The binder covers a patch of an actinomycete acyl carrier protein made up of one side of a helix and the loops nearby. It is a nanobody, and residues are numbered sequentially along each chain.

Target: MNKTDVVAVIIEELGARGCHLSGADLESDLIGAGMNSVNLVRVLSSLENRFDIEFDSSGFFTRPVTIARLEAEITSRVG

Starting nanobody: QVQLVESGGGLVQPGGSLRLSCAASGFTISNYAVAWFRQAPGKEREGVSWLLVSEGFATYVDSVKDRFTISRHNANNTVYLQMNMLKPEDTAIYYCAADNDLSAPLYNGDYAYWGQGTQVTVSS

Backbone model:
């Protein structure tokens, strides 16, 4: 699965929870873009299921969560 | 009306352990995000750990990863910070903070409610 496909899935999952972003918004802080922490954690769970991965939660909210960051973390874990 | 009270601080030798408590009153902790911050003398307050209580989702800064564990006990309306393998650089006043609008992750210190702090001193 390539980078563009991963980004598309992330955007789909955000949109399912009312956060409507595009490929132009890869560096937007998702909390600042209309996500709250509960919804974002639920997006993470959905992404773990869809990609069959496990995020490293230990440092996750120590810096902004963006689409670009999620893509990079997913890509590094899918092997 | 909302109160957070920290306890469990003290003096401990390097390598020792302490468990801090953040007891909440005036609200139900499970609807909140709870964070621990610390401030050493002459330094800015820094985030340590964060818990989204309803989801059980925890975050830690790198300097405490694998040594500290944040947890919840909903029956006691309390969040704990278990601190193991303590080092002199962990010496600080530790504060708990809570946020009910869920927009204050650990990298943002703008929390609605703060405790008064508990001193942790790690010294030989």
């Amino acid at each position: 699965m390539n980078k563009t496909d991963v980004v598309a899935v992330i955007i789909e999952e955000l949109g399912a929870r009312g956060c409507h972003l595009s490929g132009a918004d890869l560096e937007s802080d998702l909390i600042g873009a209309g996500m709250n922490s509960v919804n974002l954690v639920r997006v993470l769970s959905s992404l773990e299921n869809r990609f069959d991965i496990e995020f490293d939660s230990s440092g996750f909210f120590t810096r902004p969560v963006t689409i670009a960051r999620l893509e990079a973390e997913i890509t590094s874990r899918v092997g | 009306q909302v109160q957070l009270v920290e306890s469990g601080g003290g003096l401990v030798q390097p390598g020792g352990s302490l468990r801090l408590s953040c007891a909440a009153s005036g609200f139900t902790i499970s609807n909140y995000a709870v964070a621990w911050f610390r401030q050493a003398p002459g330094k800015e307050r820094e985030g340590v750990s964060w818990l989204l209580v309803s989801e059980g989702f925890a975050t830690y800064v790198d300097s405490v990863k694998d040594r500290f564990t944040i947890s919840r006990h909903n029956a006691n309306n309390t969040v704990y910070l278990q601190m193991n393998m303590l080092k002199p650089e962990d010496t600080a006043i530790y504060y708990c903070a809570a946020d009910n609008d869920l927009s204050a992750p650990l990298y943002n210190g703008d929390y609605a409610y703060w405790g008064q702090g508990t001193q942790v001193t790690v010294s030989s």

Structures and binding effects here are all model predictions, so experiments might show something different. Each candidate makes changes to the incumbent, the best nanobody so far, and is compared with it.

## Positions 54 and 107

What happens with arginine in place of both Ser54 and Tyr107? Predicted affinity decreases sharply. Ser54, in CDR2, only grazes target Val38, but Tyr107, in CDR3, hydrogen-bonds to target Asp29 and lies against Thr62, Arg63 and Pro64. A positive charge beside target Arg63 may be unwelcome, though the candidate has no reliable pose to show this.

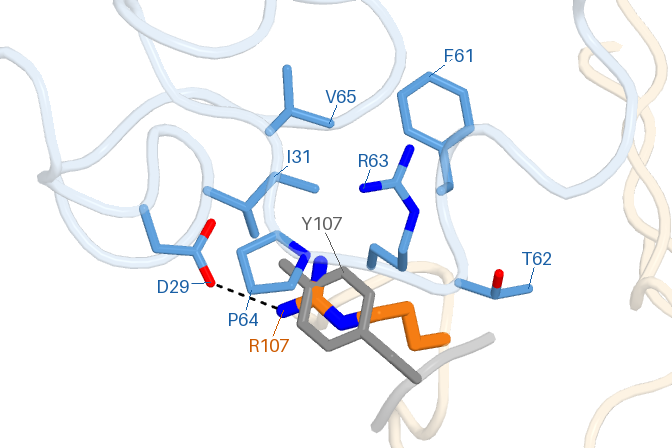
Arginine in place of Tyr107 near target Asp29 and Arg63, with the old side chain gray, the new one orange and target residues blue. The close-ups each come from a single predicted structure, whose polar contacts are dashed; the text goes by what most predictions agree on, which may be fewer bonds.

## Positions 59 and 102

How does proline in place of Thr59 fare, with tyrosine in place of Leu102? The pair is predicted to be severely damaging, and no convincing complex emerges. In the incumbent, Thr59 hydrogen-bonds to the backbone of target Ser57 and Phe61, while Leu102 touches target Val38. Proline lacks a hydroxyl and could distort CDR2, but either change might be responsible.

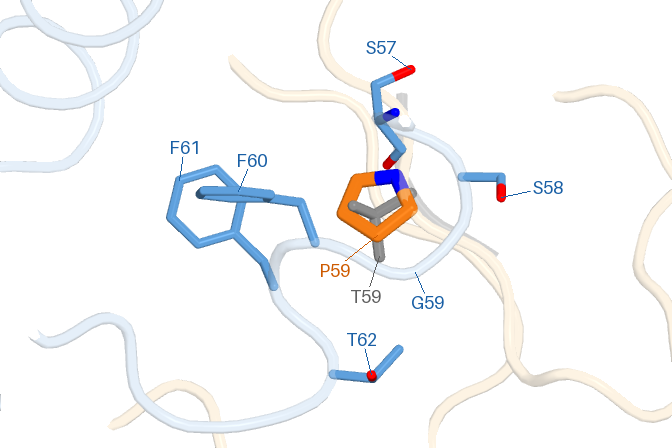
Proline in place of Thr59, laid onto the incumbent's pose near target Gly59 and Phe61.

## Positions 52 and 59

What about tryptophan in place of Leu52 and serine in place of Thr59? Predicted affinity decreases greatly, leaving the pose uncertain. Leu52 fits against target Ser37, Val38 and Val41, where tryptophan may be too bulky. Serine keeps threonine's hydroxyl but loses a methyl group that may help packing.

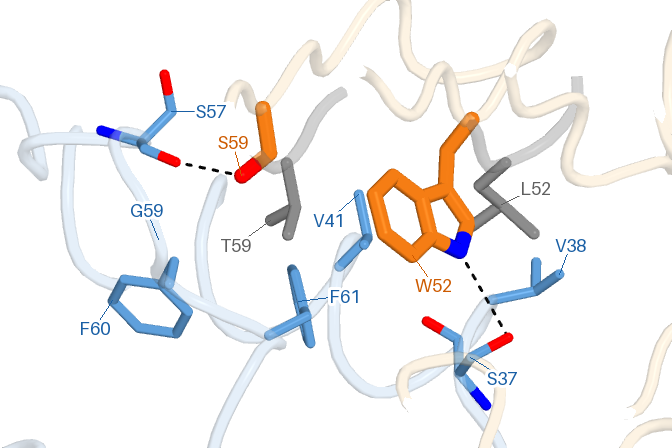
Tryptophan in place of Leu52 and serine in place of Thr59, near target Val38, Val41 and Phe61.

## Positions 50 and 102

What comes of tyrosine in place of both Trp50 and Leu102? This is predicted to be beneficial, and the candidate becomes the incumbent. Tyr50, in CDR2, keeps tryptophan's contact with target Phe61 and adds a hydrogen bond to Ser37. Tyr102 retains leucine's contacts with target Ser37 and Val38 and also reaches Asn36. Its presence here points to proline as the likelier problem earlier.

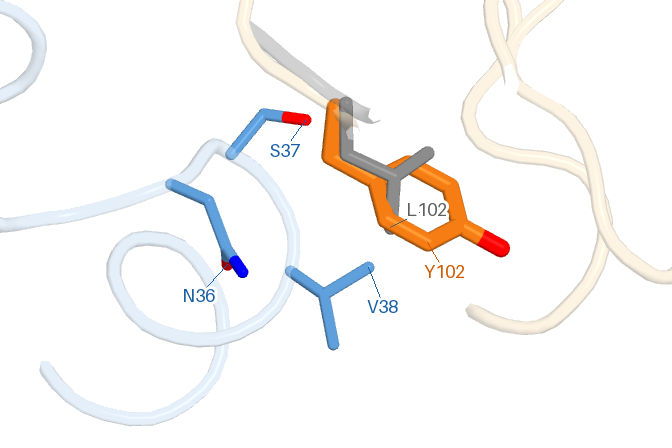
Tyrosine in place of Leu102, beside target Asn36, Ser37 and Val38.

## Position 59

How does isoleucine in place of Thr59 perform? It is predicted to be strongly deleterious, with no dependable pose. Isoleucine is branched like threonine, but it is larger and has no hydroxyl to offer the backbone of target Phe61. The site seems to need a small polar side chain.

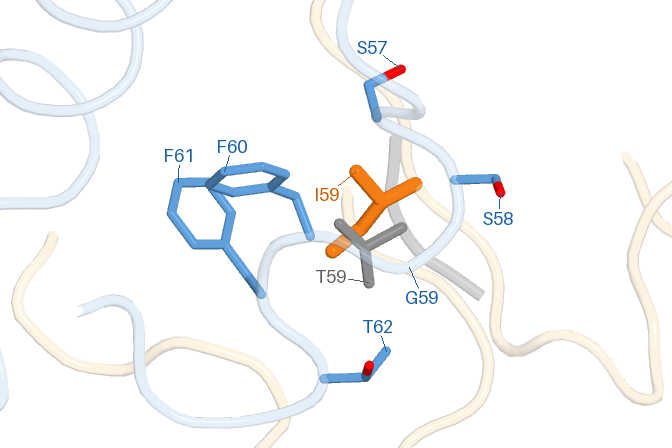
Isoleucine in place of Thr59, near target Gly59 and Phe61.

## Position 102

What does asparagine in place of Tyr102 do? Predicted affinity decreases. Asparagine still touches target Asn36 but loses the packing against Val38 and the backbone hydrogen bonding to Ser37. Binder Glu55 picks up contact with that valine, apparently without making up the loss.

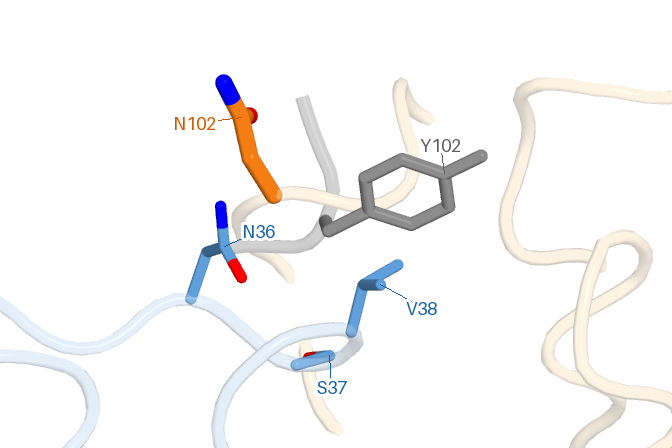
Asparagine in place of Tyr102, beside target Asn36, Ser37 and Val38.

## Position 50

And isoleucine in place of Tyr50? The change is predicted to be highly damaging, and the model finds no trustworthy pose. Isoleucine can neither hydrogen-bond to target Ser37 nor present a ring to Phe61. Since tryptophan supports a pose without that bond, the ring may be the greater loss.

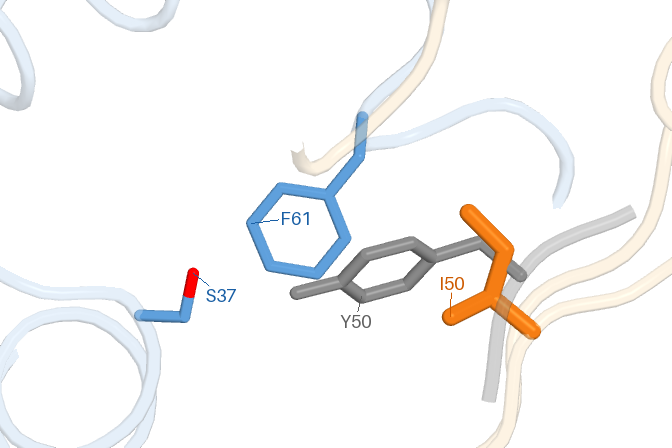
Isoleucine in place of Tyr50, near target Ser37 and Phe61.

## Positions 54 and 57

What follows from glycine in place of Ser54 and leucine in place of Phe57? Predicted affinity decreases. Phe57, in CDR2, spans target Val41, Leu44, Ser57, Phe60 and Phe61, and the smaller leucine no longer reaches Leu44 or Phe60. Glycine makes no lasting contact. Binder Leu52 also loses target Val38, and binder Glu55 its salt bridge to Arg42, so the cost may be spread across the loop.

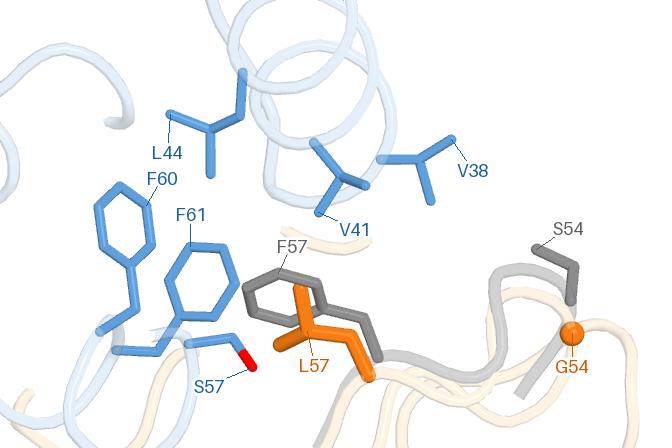
Glycine in place of Ser54 and leucine in place of Phe57, near target Val38, Leu44 and Phe60.

## Positions 103 and 107

How about glycine in place of Ser103 and leucine in place of Tyr107? Together they are predicted to be very deleterious. Position 103 only brushes the target either way. Leucine still lies along target Thr62, Arg63 and Pro64 but cannot hydrogen-bond to Asp29. It gains a backbone bond to target Phe61, while binder Thr59 and Leu106 lose theirs, suggesting that the interface shifts.

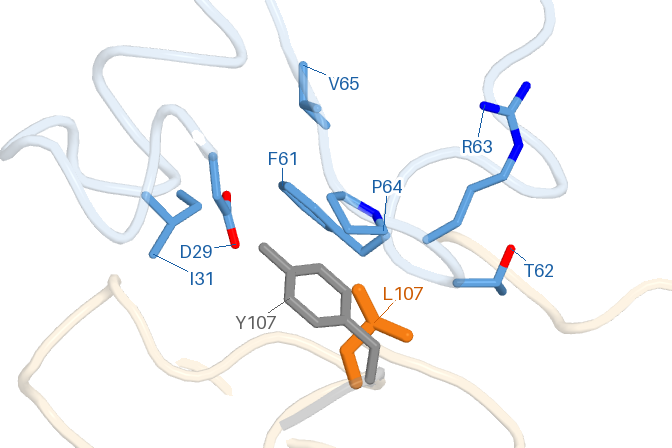
Leucine in place of Tyr107, near target Asp29 and Phe61 to Pro64.

## Position 107

What is the effect of phenylalanine in place of Tyr107? Predicted affinity decreases steeply, and the pose becomes unreliable. Only the hydroxyl is removed, which suggests that its hydrogen bond to target Asp29 is central and that a ring alone is insufficient.

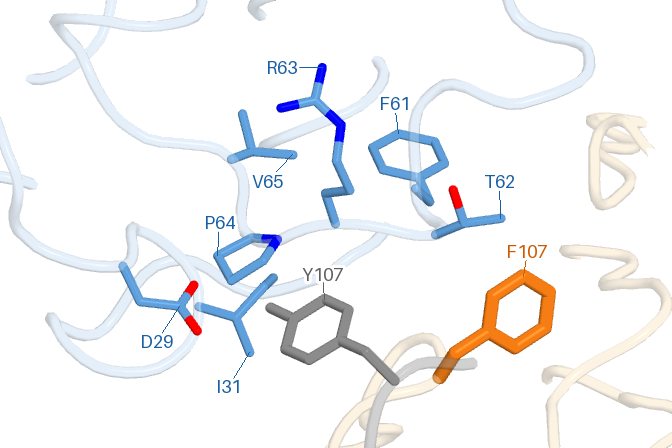
Phenylalanine in place of Tyr107, near target Asp29, Arg63 and Pro64.

## Positions 57 and 107

How does leucine in place of Phe57 combine with methionine in place of Tyr107? The combination is predicted to be severely damaging, with no credible complex. Both side chains remain hydrophobic, but leucine offers less surface to the target's pocket around Phe60, and methionine has no hydroxyl for Asp29.

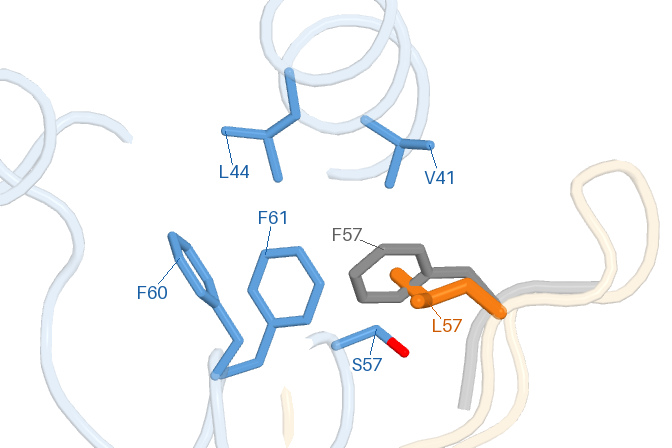
Leucine in place of Phe57, near target Val41, Leu44, Phe60 and Phe61.

## Positions 102 and 107

What happens with isoleucine in place of Tyr102 and tryptophan in place of Tyr107? Predicted affinity decreases greatly, and no pose can be trusted. Isoleucine may fall short of target Asn36. Tryptophan can donate a hydrogen bond, but probably from the wrong position for target Asp29.

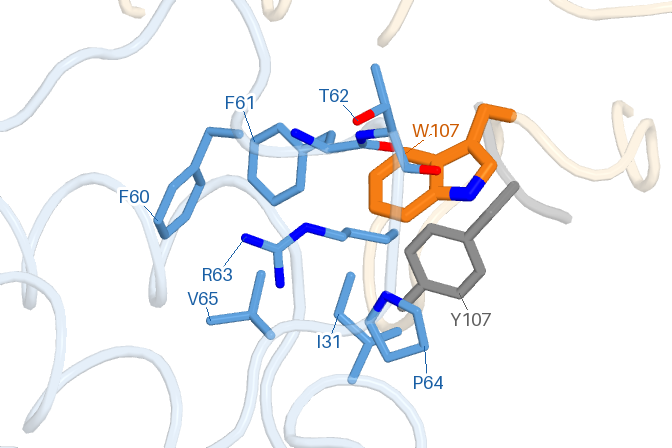
Tryptophan in place of Tyr107, laid onto the incumbent's pose near target Phe61 to Pro64.

## Positions 55 and 107

What about aspartate in place of Glu55 and glycine in place of Tyr107? This is predicted to be strongly deleterious, leaving the binding mode unresolved. Aspartate keeps the charge but has less reach toward target Arg42. Glycine removes the whole side chain that meets target Asp29 and Phe61 to Pro64, probably the larger loss.

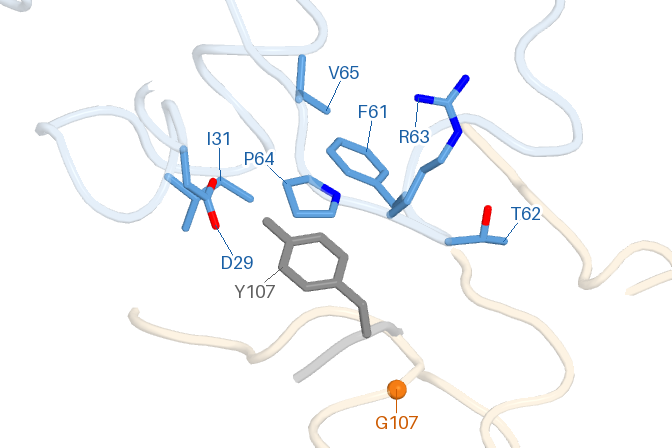
Glycine in place of Tyr107, laid onto the incumbent's pose near target Asp29 and Arg63.

## Position 102

How does leucine in place of Tyr102 fare alongside Tyr50? Predicted affinity decreases. Leucine keeps the hydrogen bonding to target Ser37 and the packing against Val38 but misses Asn36. This isolates a contribution from Tyr102, probably because its ring covers both flanking target residues, whereas leucine and asparagine each cover just one.

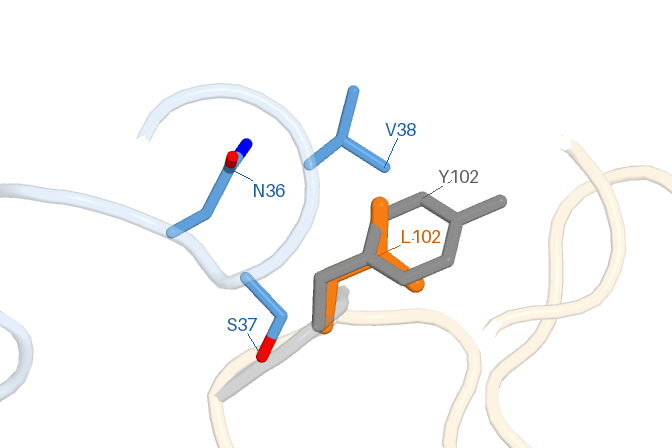
Leucine in place of Tyr102, beside target Asn36, Ser37 and Val38.

## Positions 52 and 101

What comes of isoleucine in place of Leu52 and glutamine in place of Asp101? The pair is predicted to be advantageous, and both changes are carried forward. Ile52 stays against target Ser37 and Val38 while trading Val41 for Phe61, and binder Tyr50 now packs against Ser37 too. Position 101, in CDR3, loses a negative charge but only skims target Asn36 before and after. Either change could account for the gain.

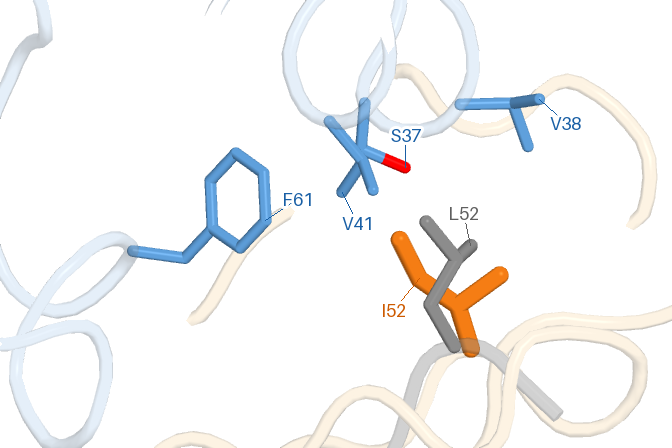
Isoleucine in place of Leu52, near target Ser37, Val38, Val41 and Phe61.

## Position 57

What does arginine in place of Phe57 bring? Predicted affinity decreases sharply. Arginine touches target Val41 and hydrogen-bonds to Ser57 but gives up Leu44, Phe60 and Phe61. Binder Thr59 also loses its bond to the target backbone. A new polar contact seems poor compensation for vacating a hydrophobic pocket.

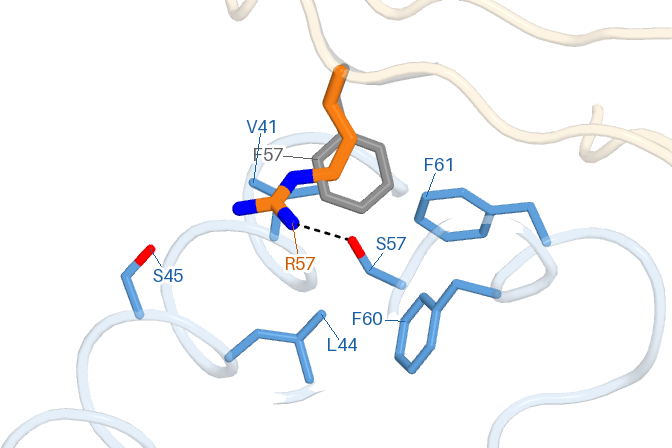
Arginine in place of Phe57, near target Val41, Leu44, Ser57 and Phe60.

## Position 55

And methionine in place of Glu55? Predicted affinity increases, making this the incumbent. The salt bridge to target Arg42 disappears, as does binder Ile52's contact with Phe61, but methionine settles against target Val38 and Val41. Covering these valines is plausibly worth more than a charge pair competing with water.

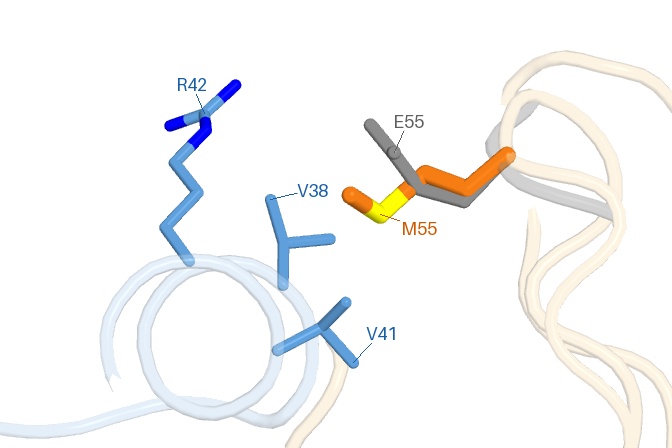
Methionine in place of Glu55, near target Val38, Val41 and Arg42.

## Positions 57 and 107

How does valine in place of Phe57 fare with tryptophan in place of Tyr107? The candidate is predicted to be severely damaging to binding and has no reliable pose. Valine is probably too short for the pocket at target Leu44 and Phe60, and tryptophan lacks the hydroxyl that meets Asp29. Their separate costs are unknown.

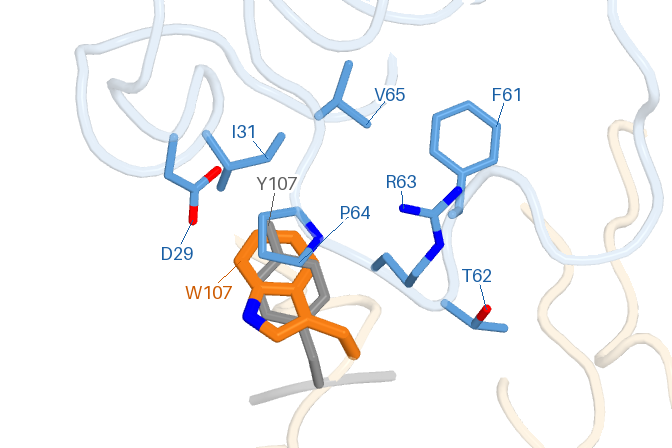
Tryptophan in place of Tyr107, near target Asp29, Arg63 and Pro64.

## What this target wants

The best design carries Tyr50, Ile52, Met55, Gln101 and Tyr102. Its interface is modelled with confidence, and its predicted affinity is far above that of the starting nanobody.

Final nanobody: QVQLVESGGGLVQPGGSLRLSCAASGFTISNYAVAWFRQAPGKEREGVSYLIVSMGFATYVDSVKDRFTISRHNANNTVYLQMNMLKPEDTAIYYCAADNQYSAPLYNGDYAYWGQGTQVTVSS

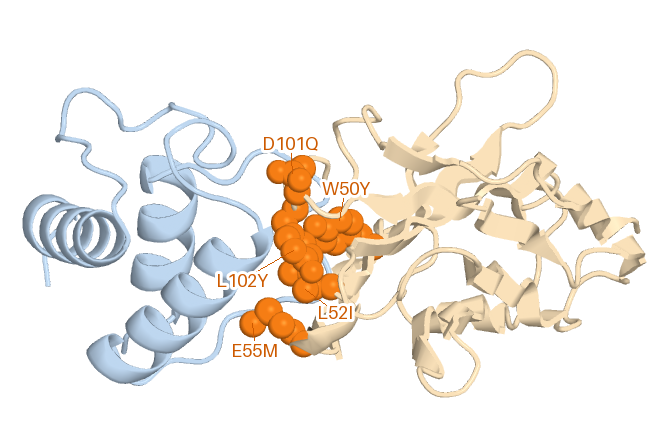
The final complex, with the target pale blue, the binder pale orange and the side chains that differ from the start as orange spheres.

The predictions favor a binder that surrounds target Phe61 and secures the edges with hydrogen bonds. Binder Tyr107 supplies a hydroxyl to target Asp29, Thr59 bonds to the target backbone, and Phe57 fills the hydrophobic pocket. Framework Tyr60 and Lys65 hold target Ser58 and Asp56, though neither is varied here.

Toward the target's helix, the predictions favor an aromatic ring at binder position 50, a medium-sized aliphatic residue at 52, methionine over glutamate at 55, and tyrosine at 102. They argue against removing the hydroxyl at 59 or 107, putting a charged or smaller side chain at 57, and giving up the ring at 50 or 102.